# Side-chain variation in a nanobody modelled against a nucleotidyltransferase domain protein

The target is a polymerase beta nucleotidyltransferase domain-containing protein from Betaproteobacteria. The site considered here is largely helical and combines hydrophobic side chains with polar and charged ones.

Target sequence: MLAYSRIISLPLLPKYFAKLFMPASRPIDFSAVVTALKDMVPSLTAVYAFGSQVSGDAGPESDLDVALMADETLGAEVLWDLASRLAGIVGCPVDLLNLRSASTVMQYRIVTTGQRLWARDEQAALYEAFILSQKTALDEARAGLLQDIQRTGTVYG

Starting nanobody (VHH) sequence: QVQLQESGGGLVQAGGSLRLSCTTSGFILGILMLSWFRQAPGEEREFVGAINRESGAPYYADSVKGRFTISRDNAKNTFYLQMNSLKTEDTAVYYCAALQRSPRTGGLKGYWGQGTQVTVSS

Computed backbone of the complex, before any changes:
């Protein structure tokens, strides 16, 4: 086992480690992210930043979390390519996701704690309202279930 | 193909009440949400409240909670905003909006009415 890992790793690690672990040493240029995405995705309708880079909790090793919406569904391969290109622009790893494909909990977190960097039109506001309504409905359903389980009146079952 | 039409706007004194209506012209399949937005001059559209079709529970912006009530009449394809205890800062163009999952493509599409003016005078 030890010889196995030594053979695989040694010749390439220092070069790739330096690139992979190079911290962002300056504030992220969100306007560059928006400009690049608008150029690369003609059907783009909205861009959000979220996570530690927006909350102010970012460390030297923090990724940039970005969510987008577009009129057309972008495949996973396209999203990976876009994230790689954005990483080259901003100087740190980028995690790029499609907002519409994320879980309701993740969508809610992005729209309530993140920052809308750009929107093409009013459709983004309408979808954000929908996300909020979906999260409220989810929370009410969970609270009702938990209350039924805890109350003897529901016969727990 | 789908159109939303607001009505019931007008001039009202602060502390007064007004009821807005939103009527759809035509049958809309796959409606996920009906909502109200408003826009004051020089500002972006502001969310007011919505009702999710699945849950039926309304959700309101904090600025209007307790004063505004959303209801609907499915038989008339009509969606209402009852506005009570109106303030001068409620002055805006009010828009009805609907979010649909398109039966043709499965995609999400938003529809907006043309708006109705509400003016609250002191």
């Amino acid at each position: 086992m030890l010889a196995y890992s030594r053979i695989i790793s040694l010749p390439l690690l220092p070069k790739y480690f330096a690139k992979l672990f190079m911290p962002a040493s300056r504030p992220i240029d969100f306007s560059a992210v928006v400009t690049a995405l608008k150029d690369m995705v003609p059907s783009l309708t909205a861009v959000y930043a979220f996570g530690s880079q927006v909350s102010g909790d970012a460390g030297p090793e923090s990724d940039l979390d970005v969510a987008l919406m577009a009129d057309e569904t972008l495949g996973a391969e396209v999203l990976w390519d876009l994230a790689s290109r954005l990483a080259g622009i901003v100087g740190c790893p980028v995690d790029l996701l499609n907002l519409r494909s994320a879980s309701t909990v993740m969508q809610y977190r992005i729209v309530t704690t993140g920052q809308r960097l750009w929107a093409r039109d009013e459709q983004a506001a309408l979808y954000e309202a929908f996300i909020l309504s979906q999260k409220t409905a989810l929370d009410e359903a969970r609270a009702g279930l938990l209350q039924d389980i805890q109350r003897t009146g529901t016969v727990y079952g | 193909q789908v159109q939303l039409q607001e009505s019931g706007g007008g001039l009202v004194q602060a502390g007064g009440s007004l009821r807005l209506s939103c009527t759809t012209s035509g049958f809309i399949l796959g409606i996920l949400m009906l909502s109200w937005f408003r826009q004051a001059p020089g500002e972006e559209r502001e969310f007011v409240g919505a009702i999710n079709r699945e849950s039926g529970a309304p959700y309101y912006a904090d600025s209007v909670k307790g004063r505004f009530t959303i209801s609907r009449d499915n038989a008339k394809n009509t969606f209402y905003l009852q506005m009570n205890s109106l303030k001068t800062e409620d002055t805006a163009v009010y828009y009805c909006a609907a979010l649909q999952r398109s039966p043709r493509t499965g995609g999400l599409k938003g529809y907006w009415g043309q708006g109705t003016q509400v003016t609250v005078s002191s």

All structures and binding changes come from computational modelling of the interface, and none is measured. Numbering is sequential along each chain and follows no antibody scheme.

In the starting complex, binder Leu32 and Met33 (CDR1), Ala97 and Leu99 (CDR3), and Phe37, Phe47 and Trp112 (framework) cover a hydrophobic patch around target Leu126, Ala129 and Phe130. Each round mutates the baseline, meaning the best design so far, and is compared with it.

## Round 1: N52R

Predicted binding deteriorates sharply after N52R, and the baseline is kept. Asn52 in CDR2 hydrogen-bonds to target Ser133 and Gln134, whereas the arginine variant cannot be placed reliably. A long, charged side chain probably cannot reproduce the geometry of the short amide.

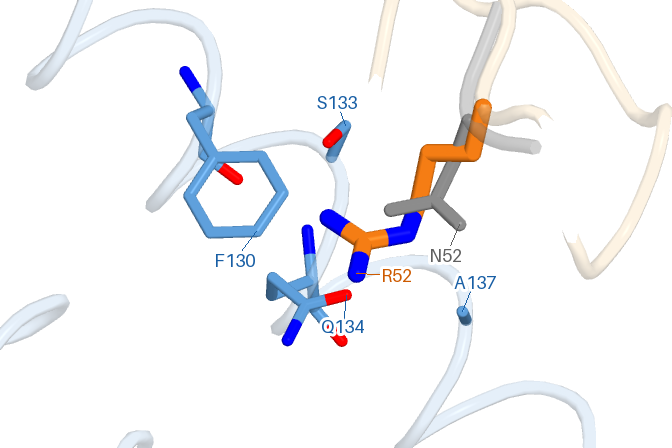
N52R laid onto the baseline pose, with the old side chain in gray, the new one in orange, and target Phe130, Ser133, Gln134 and Ala137 in blue. Only one of the repeated predictions is pictured each time, with dashes for its possible hydrogen bonds; the discussion ignores those that don't recur across predictions.

## Round 2: S55N/L99H

The computed change for S55N/L99H is a decrease in binding, so neither mutation is retained. Ser55 in CDR2 only grazes target Ala137, while Leu99 in CDR3 rests against target Leu126 and Phe130. The variant has no dependable pose. A polar imidazole on the hydrophobic patch is a plausible cause, although the two effects cannot be separated.

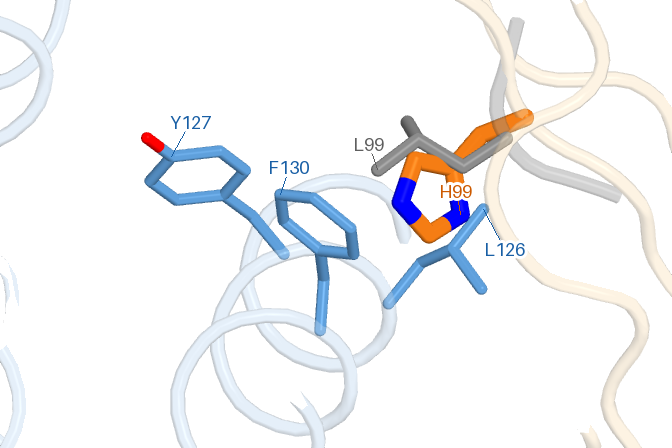
L99H superimposed on the baseline pose beside target Leu126, Tyr127 and Phe130.

## Round 3: Y59F

For Y59F, predicted binding is essentially flat, and tyrosine stays. Tyr59 in CDR2 lies against target Leu132, and phenylalanine keeps this contact while also meeting target Ser133. The hydroxyl therefore seems dispensable in this baseline.

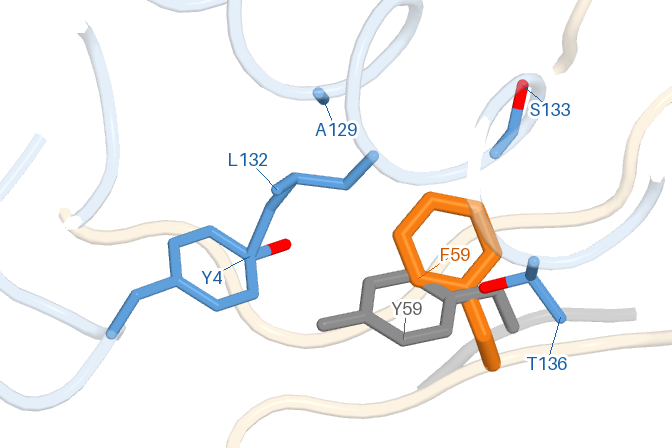
Y59F with target Tyr4, Ala129, Leu132, Ser133 and Thr136.

## Round 4: S35F

Under S35F, modelled binding is much worse, and the mutation is dropped. Ser35 in CDR1 makes marginal contact with target Leu126, and no convincing complex emerges with phenylalanine. Although the neighbouring target surface is hydrophobic, there may be too little room for an aromatic ring.

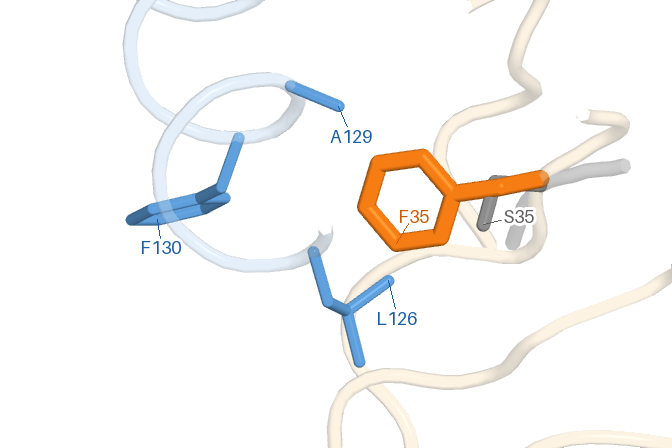
S35F facing target Leu126, Ala129 and Phe130.

## Round 5: Y59N/L99F

Under Y59N/L99F, expected affinity goes down, leaving the baseline unchanged. The pair removes the CDR2 ring that meets target Leu132 and enlarges the CDR3 side chain that meets target Leu126 and Phe130. Lost packing or crowding could each be responsible, but the pose is too uncertain to tell.

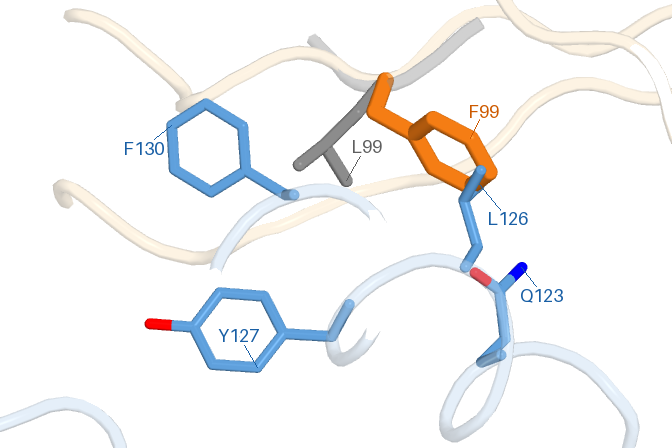
L99F overlaid on the baseline pose near target Gln123, Leu126, Tyr127 and Phe130.

## Round 6: S35M/L99Q

After S35M/L99Q, predicted affinity is lower, and the pair is set aside. Binder Ser35 and Leu99 both adjoin target Leu126, but their replacements have no trustworthy placement. Methionine may overfill the space at 35, as suggested for phenylalanine, while glutamine brings an amide to a nonpolar surface. Neither effect is isolated.

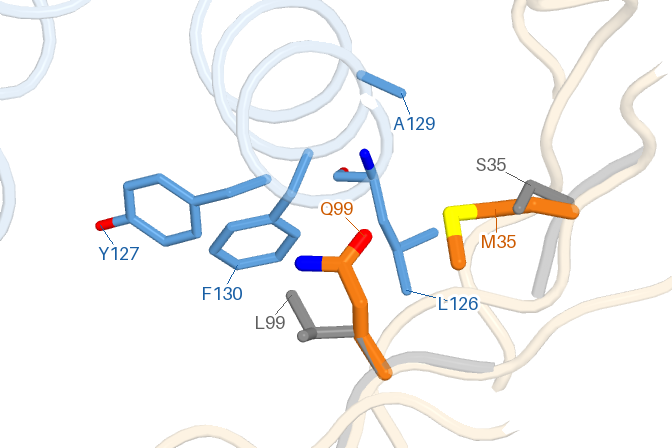
S35M/L99Q laid onto the baseline pose with target Leu126, Tyr127, Ala129 and Phe130.

## Round 7: G110H

Computed binding deteriorates greatly after G110H, which is not carried forward. Gly110 in CDR3 forms a backbone hydrogen bond to target Gln123, and the histidine variant yields no reliable arrangement. Its rigid, polar ring may fit poorly beside target Leu126.

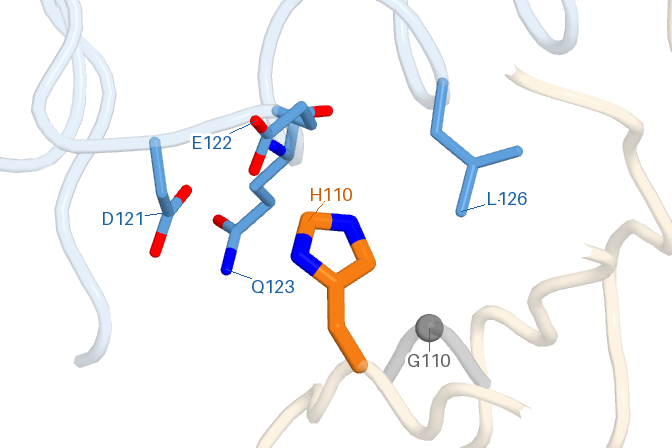
G110H near target Asp121, Glu122, Gln123 and Leu126.

## Round 8: G110I

The predicted change for G110I is a large increase in binding, and this variant becomes the baseline. In place of glycine's backbone hydrogen bond to target Gln123, Ile110 makes packing contacts with target Glu122 and Leu126. An aliphatic side chain plausibly suits this edge of the patch better than histidine does.

The nanobody also shifts. Binder Ser35 settles against target Leu126, binder Tyr59 reaches target Ala129, and binder Phe37 exchanges target Ala125 for Glu122. Framework Glu44 loses its salt bridge to target Arg116, and framework Arg45 its packing against target Glu122. The predicted gain may reflect this whole rearrangement.

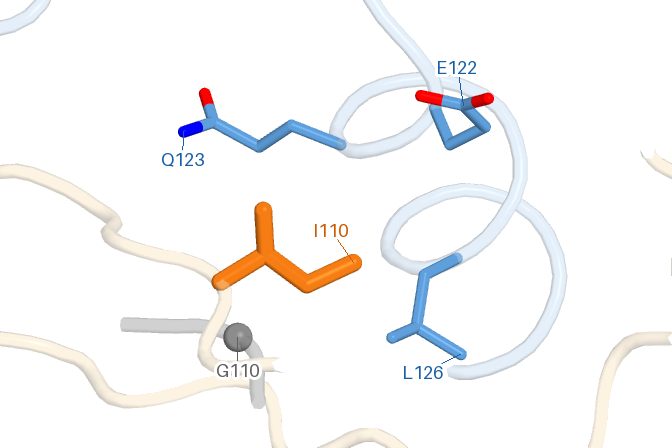
G110I alongside target Glu122, Gln123 and Leu126.

## Round 9: M33V

For M33V, modelled binding is up, and the mutation joins G110I in the baseline. Met33 in CDR1 contacts target Ala129 and Phe130, whereas valine contacts target Leu126 and Phe130. Binder Ile110 additionally reaches target Gln123, while binder Ser35 loses its packing against target Leu126. The shorter, branched side chain may fit the patch with less loss of flexibility than methionine.

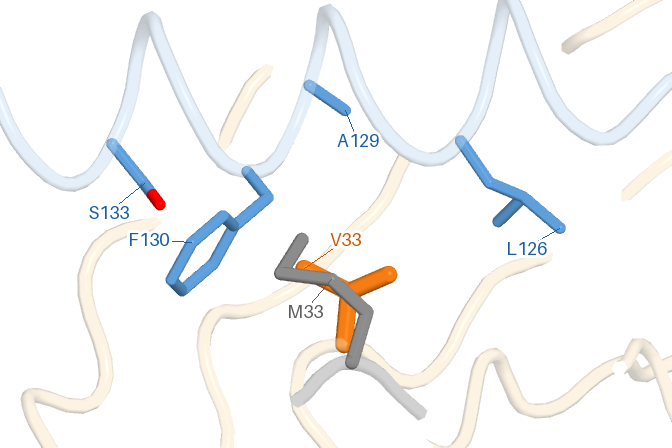
M33V with target Leu126, Ala129, Phe130 and Ser133.

## Round 10: A57S

Under A57S, predicted binding is largely unaffected, so alanine remains. Ala57 in CDR2 sits against target Ser133, and serine extends this contact to target Thr136. Either small side chain appears acceptable on this polar stretch, and an added contact need not bring an advantage.

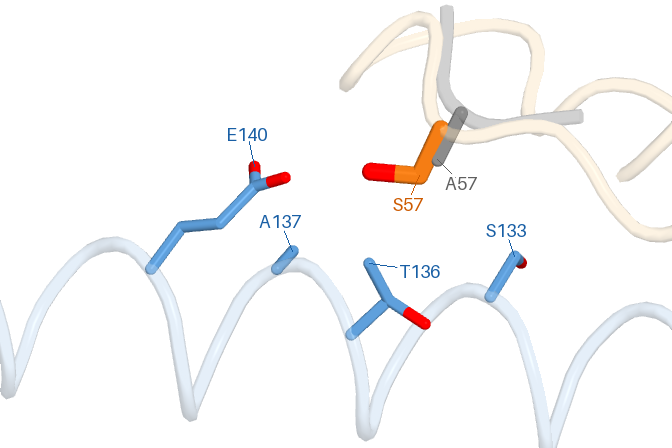
A57S beside target Ser133, Thr136, Ala137 and Glu140.

## Round 11: I28T

Under I28T, computed affinity holds roughly steady, and the baseline stands. Neither isoleucine nor threonine at this CDR1 position makes persistent contact with the target, which probably explains why the change in polarity matters so little.

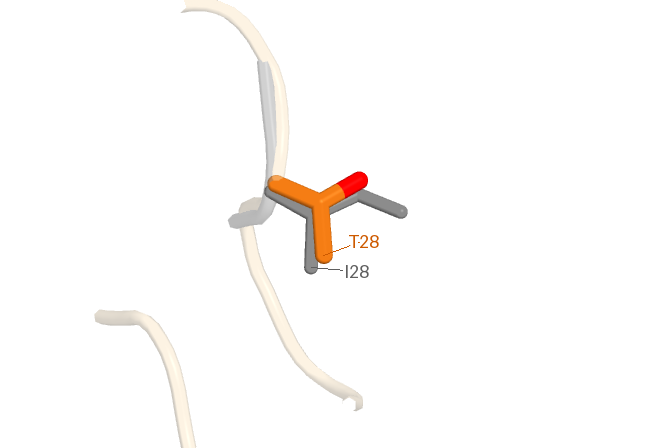
I28T, with no target residue close enough to be drawn.

## Round 12: N52L

After N52L, expected affinity is far lower, and asparagine is retained. Binder Asn52 nestles against target Ser133 and hydrogen-bonds to both it and Gln134. Leucine is similar in size but its side chain cannot form these bonds, and the variant has no well-defined pose. Together with N52R, this suggests a need for compact, polar chemistry.

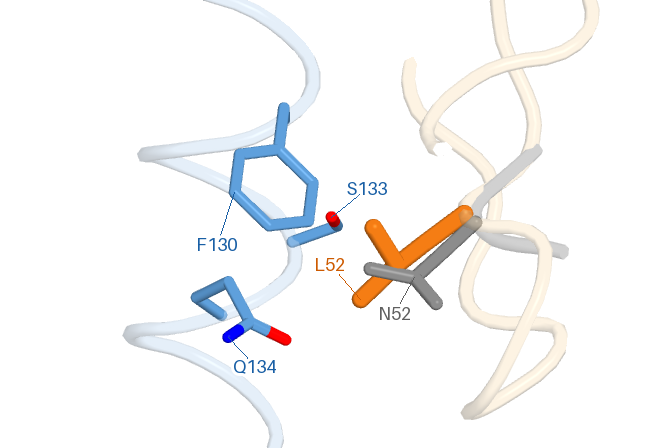
N52L superimposed on the baseline pose by target Phe130, Ser133 and Gln134.

## Round 13: L99I

Modelled binding deteriorates severely after L99I, so leucine stays. In this baseline, CDR3 Leu99 contacts target Leu126 and Tyr127, while the isoleucine variant cannot be positioned with confidence. Because the two residues are isomers, shape is the likely issue: branching nearer the backbone may disturb the packing or the loop. The earlier pairs containing histidine, phenylalanine or glutamine here are consistent with a specific preference for leucine.

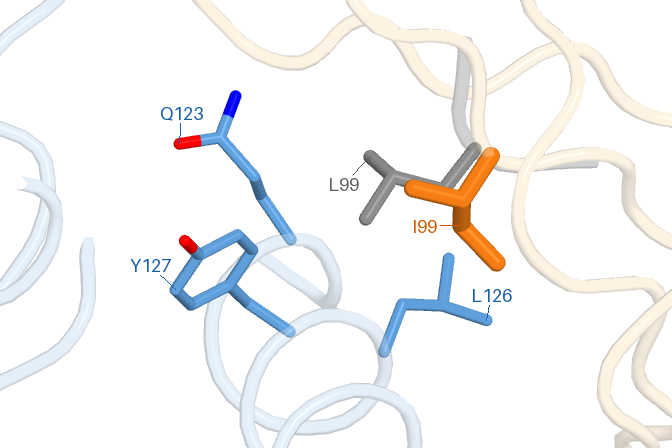
L99I overlaid on the baseline pose with target Gln123, Leu126 and Tyr127.

## Round 14: L108K

The computed change for L108K is a large decrease in binding, and the mutation is discarded. Leu108 in CDR3 fits against target Arg100, Gln123 and Tyr127, with a backbone hydrogen bond to that glutamine. Lysine gives no secure pose, possibly because it replaces branched hydrophobic packing with a positive charge beside the target's arginine.

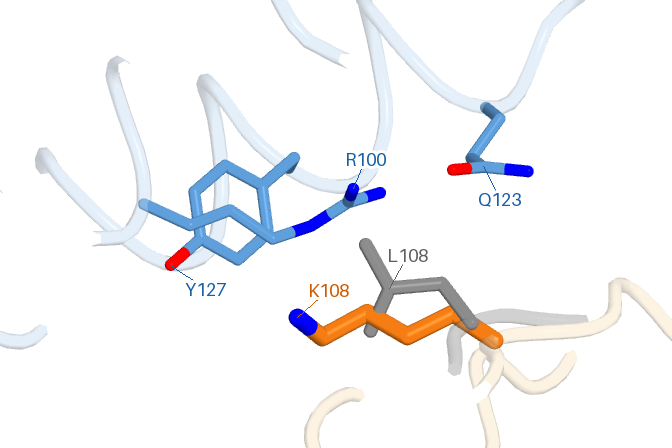
L108K among target Arg100, Gln123 and Tyr127.

## Round 15: G107Y

For G107Y, predicted binding is steeply down, and the baseline is unchanged. Gly107 in CDR3 only brushes target Asp71 and Arg100, and the placement of the tyrosine variant is unresolved. A bulky ring may be difficult to accommodate at this margin of the site.

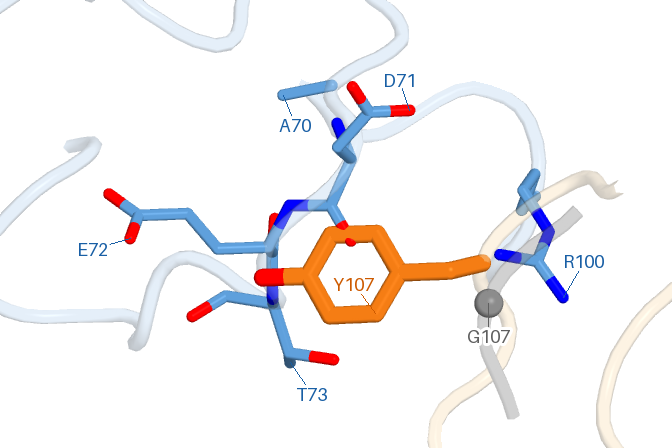
G107Y laid onto the baseline pose near target Ala70, Asp71, Glu72, Thr73 and Arg100.

## Round 16: G107K/I110G

Under G107K/I110G, modelled binding is better, and both CDR3 mutations enter the baseline. Lys107 keeps glycine's faint contact with target Asp71 but not with Arg100. The restored Gly110 merely skims target Leu126, giving up isoleucine's packing against target Glu122, Gln123 and Leu126.

Elsewhere, binder Arg45 gains a salt bridge to target Glu122, and binder Phe47 and Ala50 reach target Leu132 and Ala129, respectively. Binder Leu32, Val33 and Phe37 lose their respective contacts with target Tyr127, Leu126 and Glu122.

A flexible, cationic lysine may suit the surroundings of target Asp71 better than tyrosine, although no salt bridge appears there. The local contacts do not explain the result, and neither mutation can be credited alone.

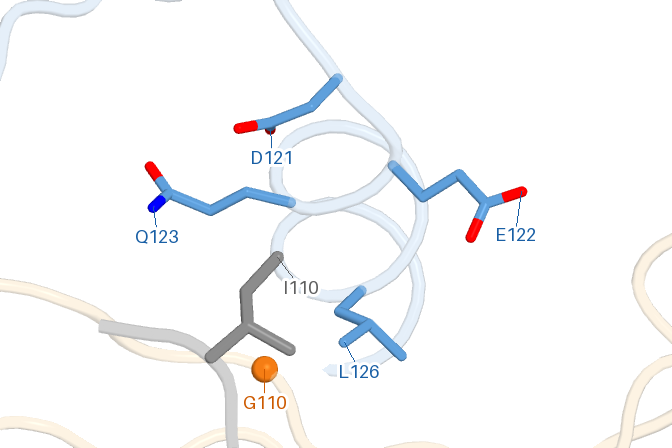
I110G with target Asp121, Glu122, Gln123 and Leu126.

## The resulting design: M33V/G107K

The best design overall is that of round 16, which is predicted to bind far better than the start and has a confidently modelled interface. Since position 110 returns to glycine, its net mutations are M33V/G107K.

Final sequence: QVQLQESGGGLVQAGGSLRLSCTTSGFILGILVLSWFRQAPGEEREFVGAINRESGAPYYADSVKGRFTISRDNAKNTFYLQMNSLKTEDTAVYYCAALQRSPRTGKLKGYWGQGTQVTVSS

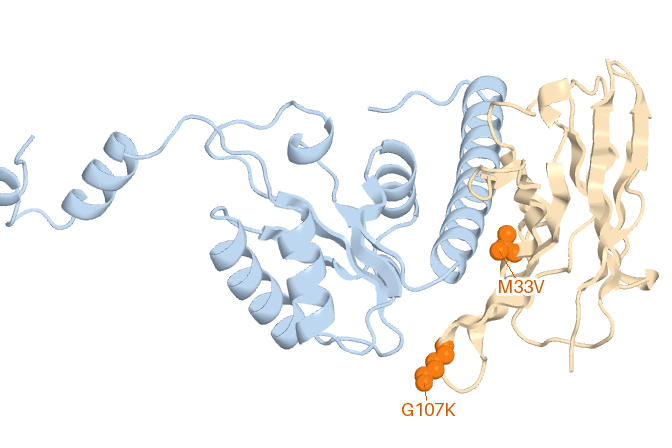
The whole final complex, with the target in pale blue, the binder in pale orange, and the side chains changed by M33V/G107K as orange spheres.

## What the target asks of a binder

The predictions favor closely fitted hydrophobic coverage of target Leu126, Tyr127, Ala129, Phe130 and Leu132. The binder supplies it through leucines at 32, 99 and 108, valine in preference to methionine at 33, and aromatic rings at 37, 47, 59 and 112, although 32, 37, 47 and 112 are untested by mutation.

Around this core, the predictions favor binder Asn52 for its hydrogen bonds to target Ser133 and Gln134. The final model also pairs binder Arg45 with target Glu122, and has hydrogen bonds from binder Tyr59 to target Tyr108 and backbone hydrogen bonds linking binder Pro58 and Gly106 to target Thr136 and Arg100, respectively. Binder positions 107 and 110 are best considered together: isoleucine is favored at 110 when 107 is glycine, yet Lys107 with Gly110 ranks higher still.

The modelled interface tolerates I28T, A57S and Y59F. It disfavors arginine or leucine at binder position 52, departures from leucine at 99, bulk at 35, tyrosine at 107, lysine at 108 and histidine at 110.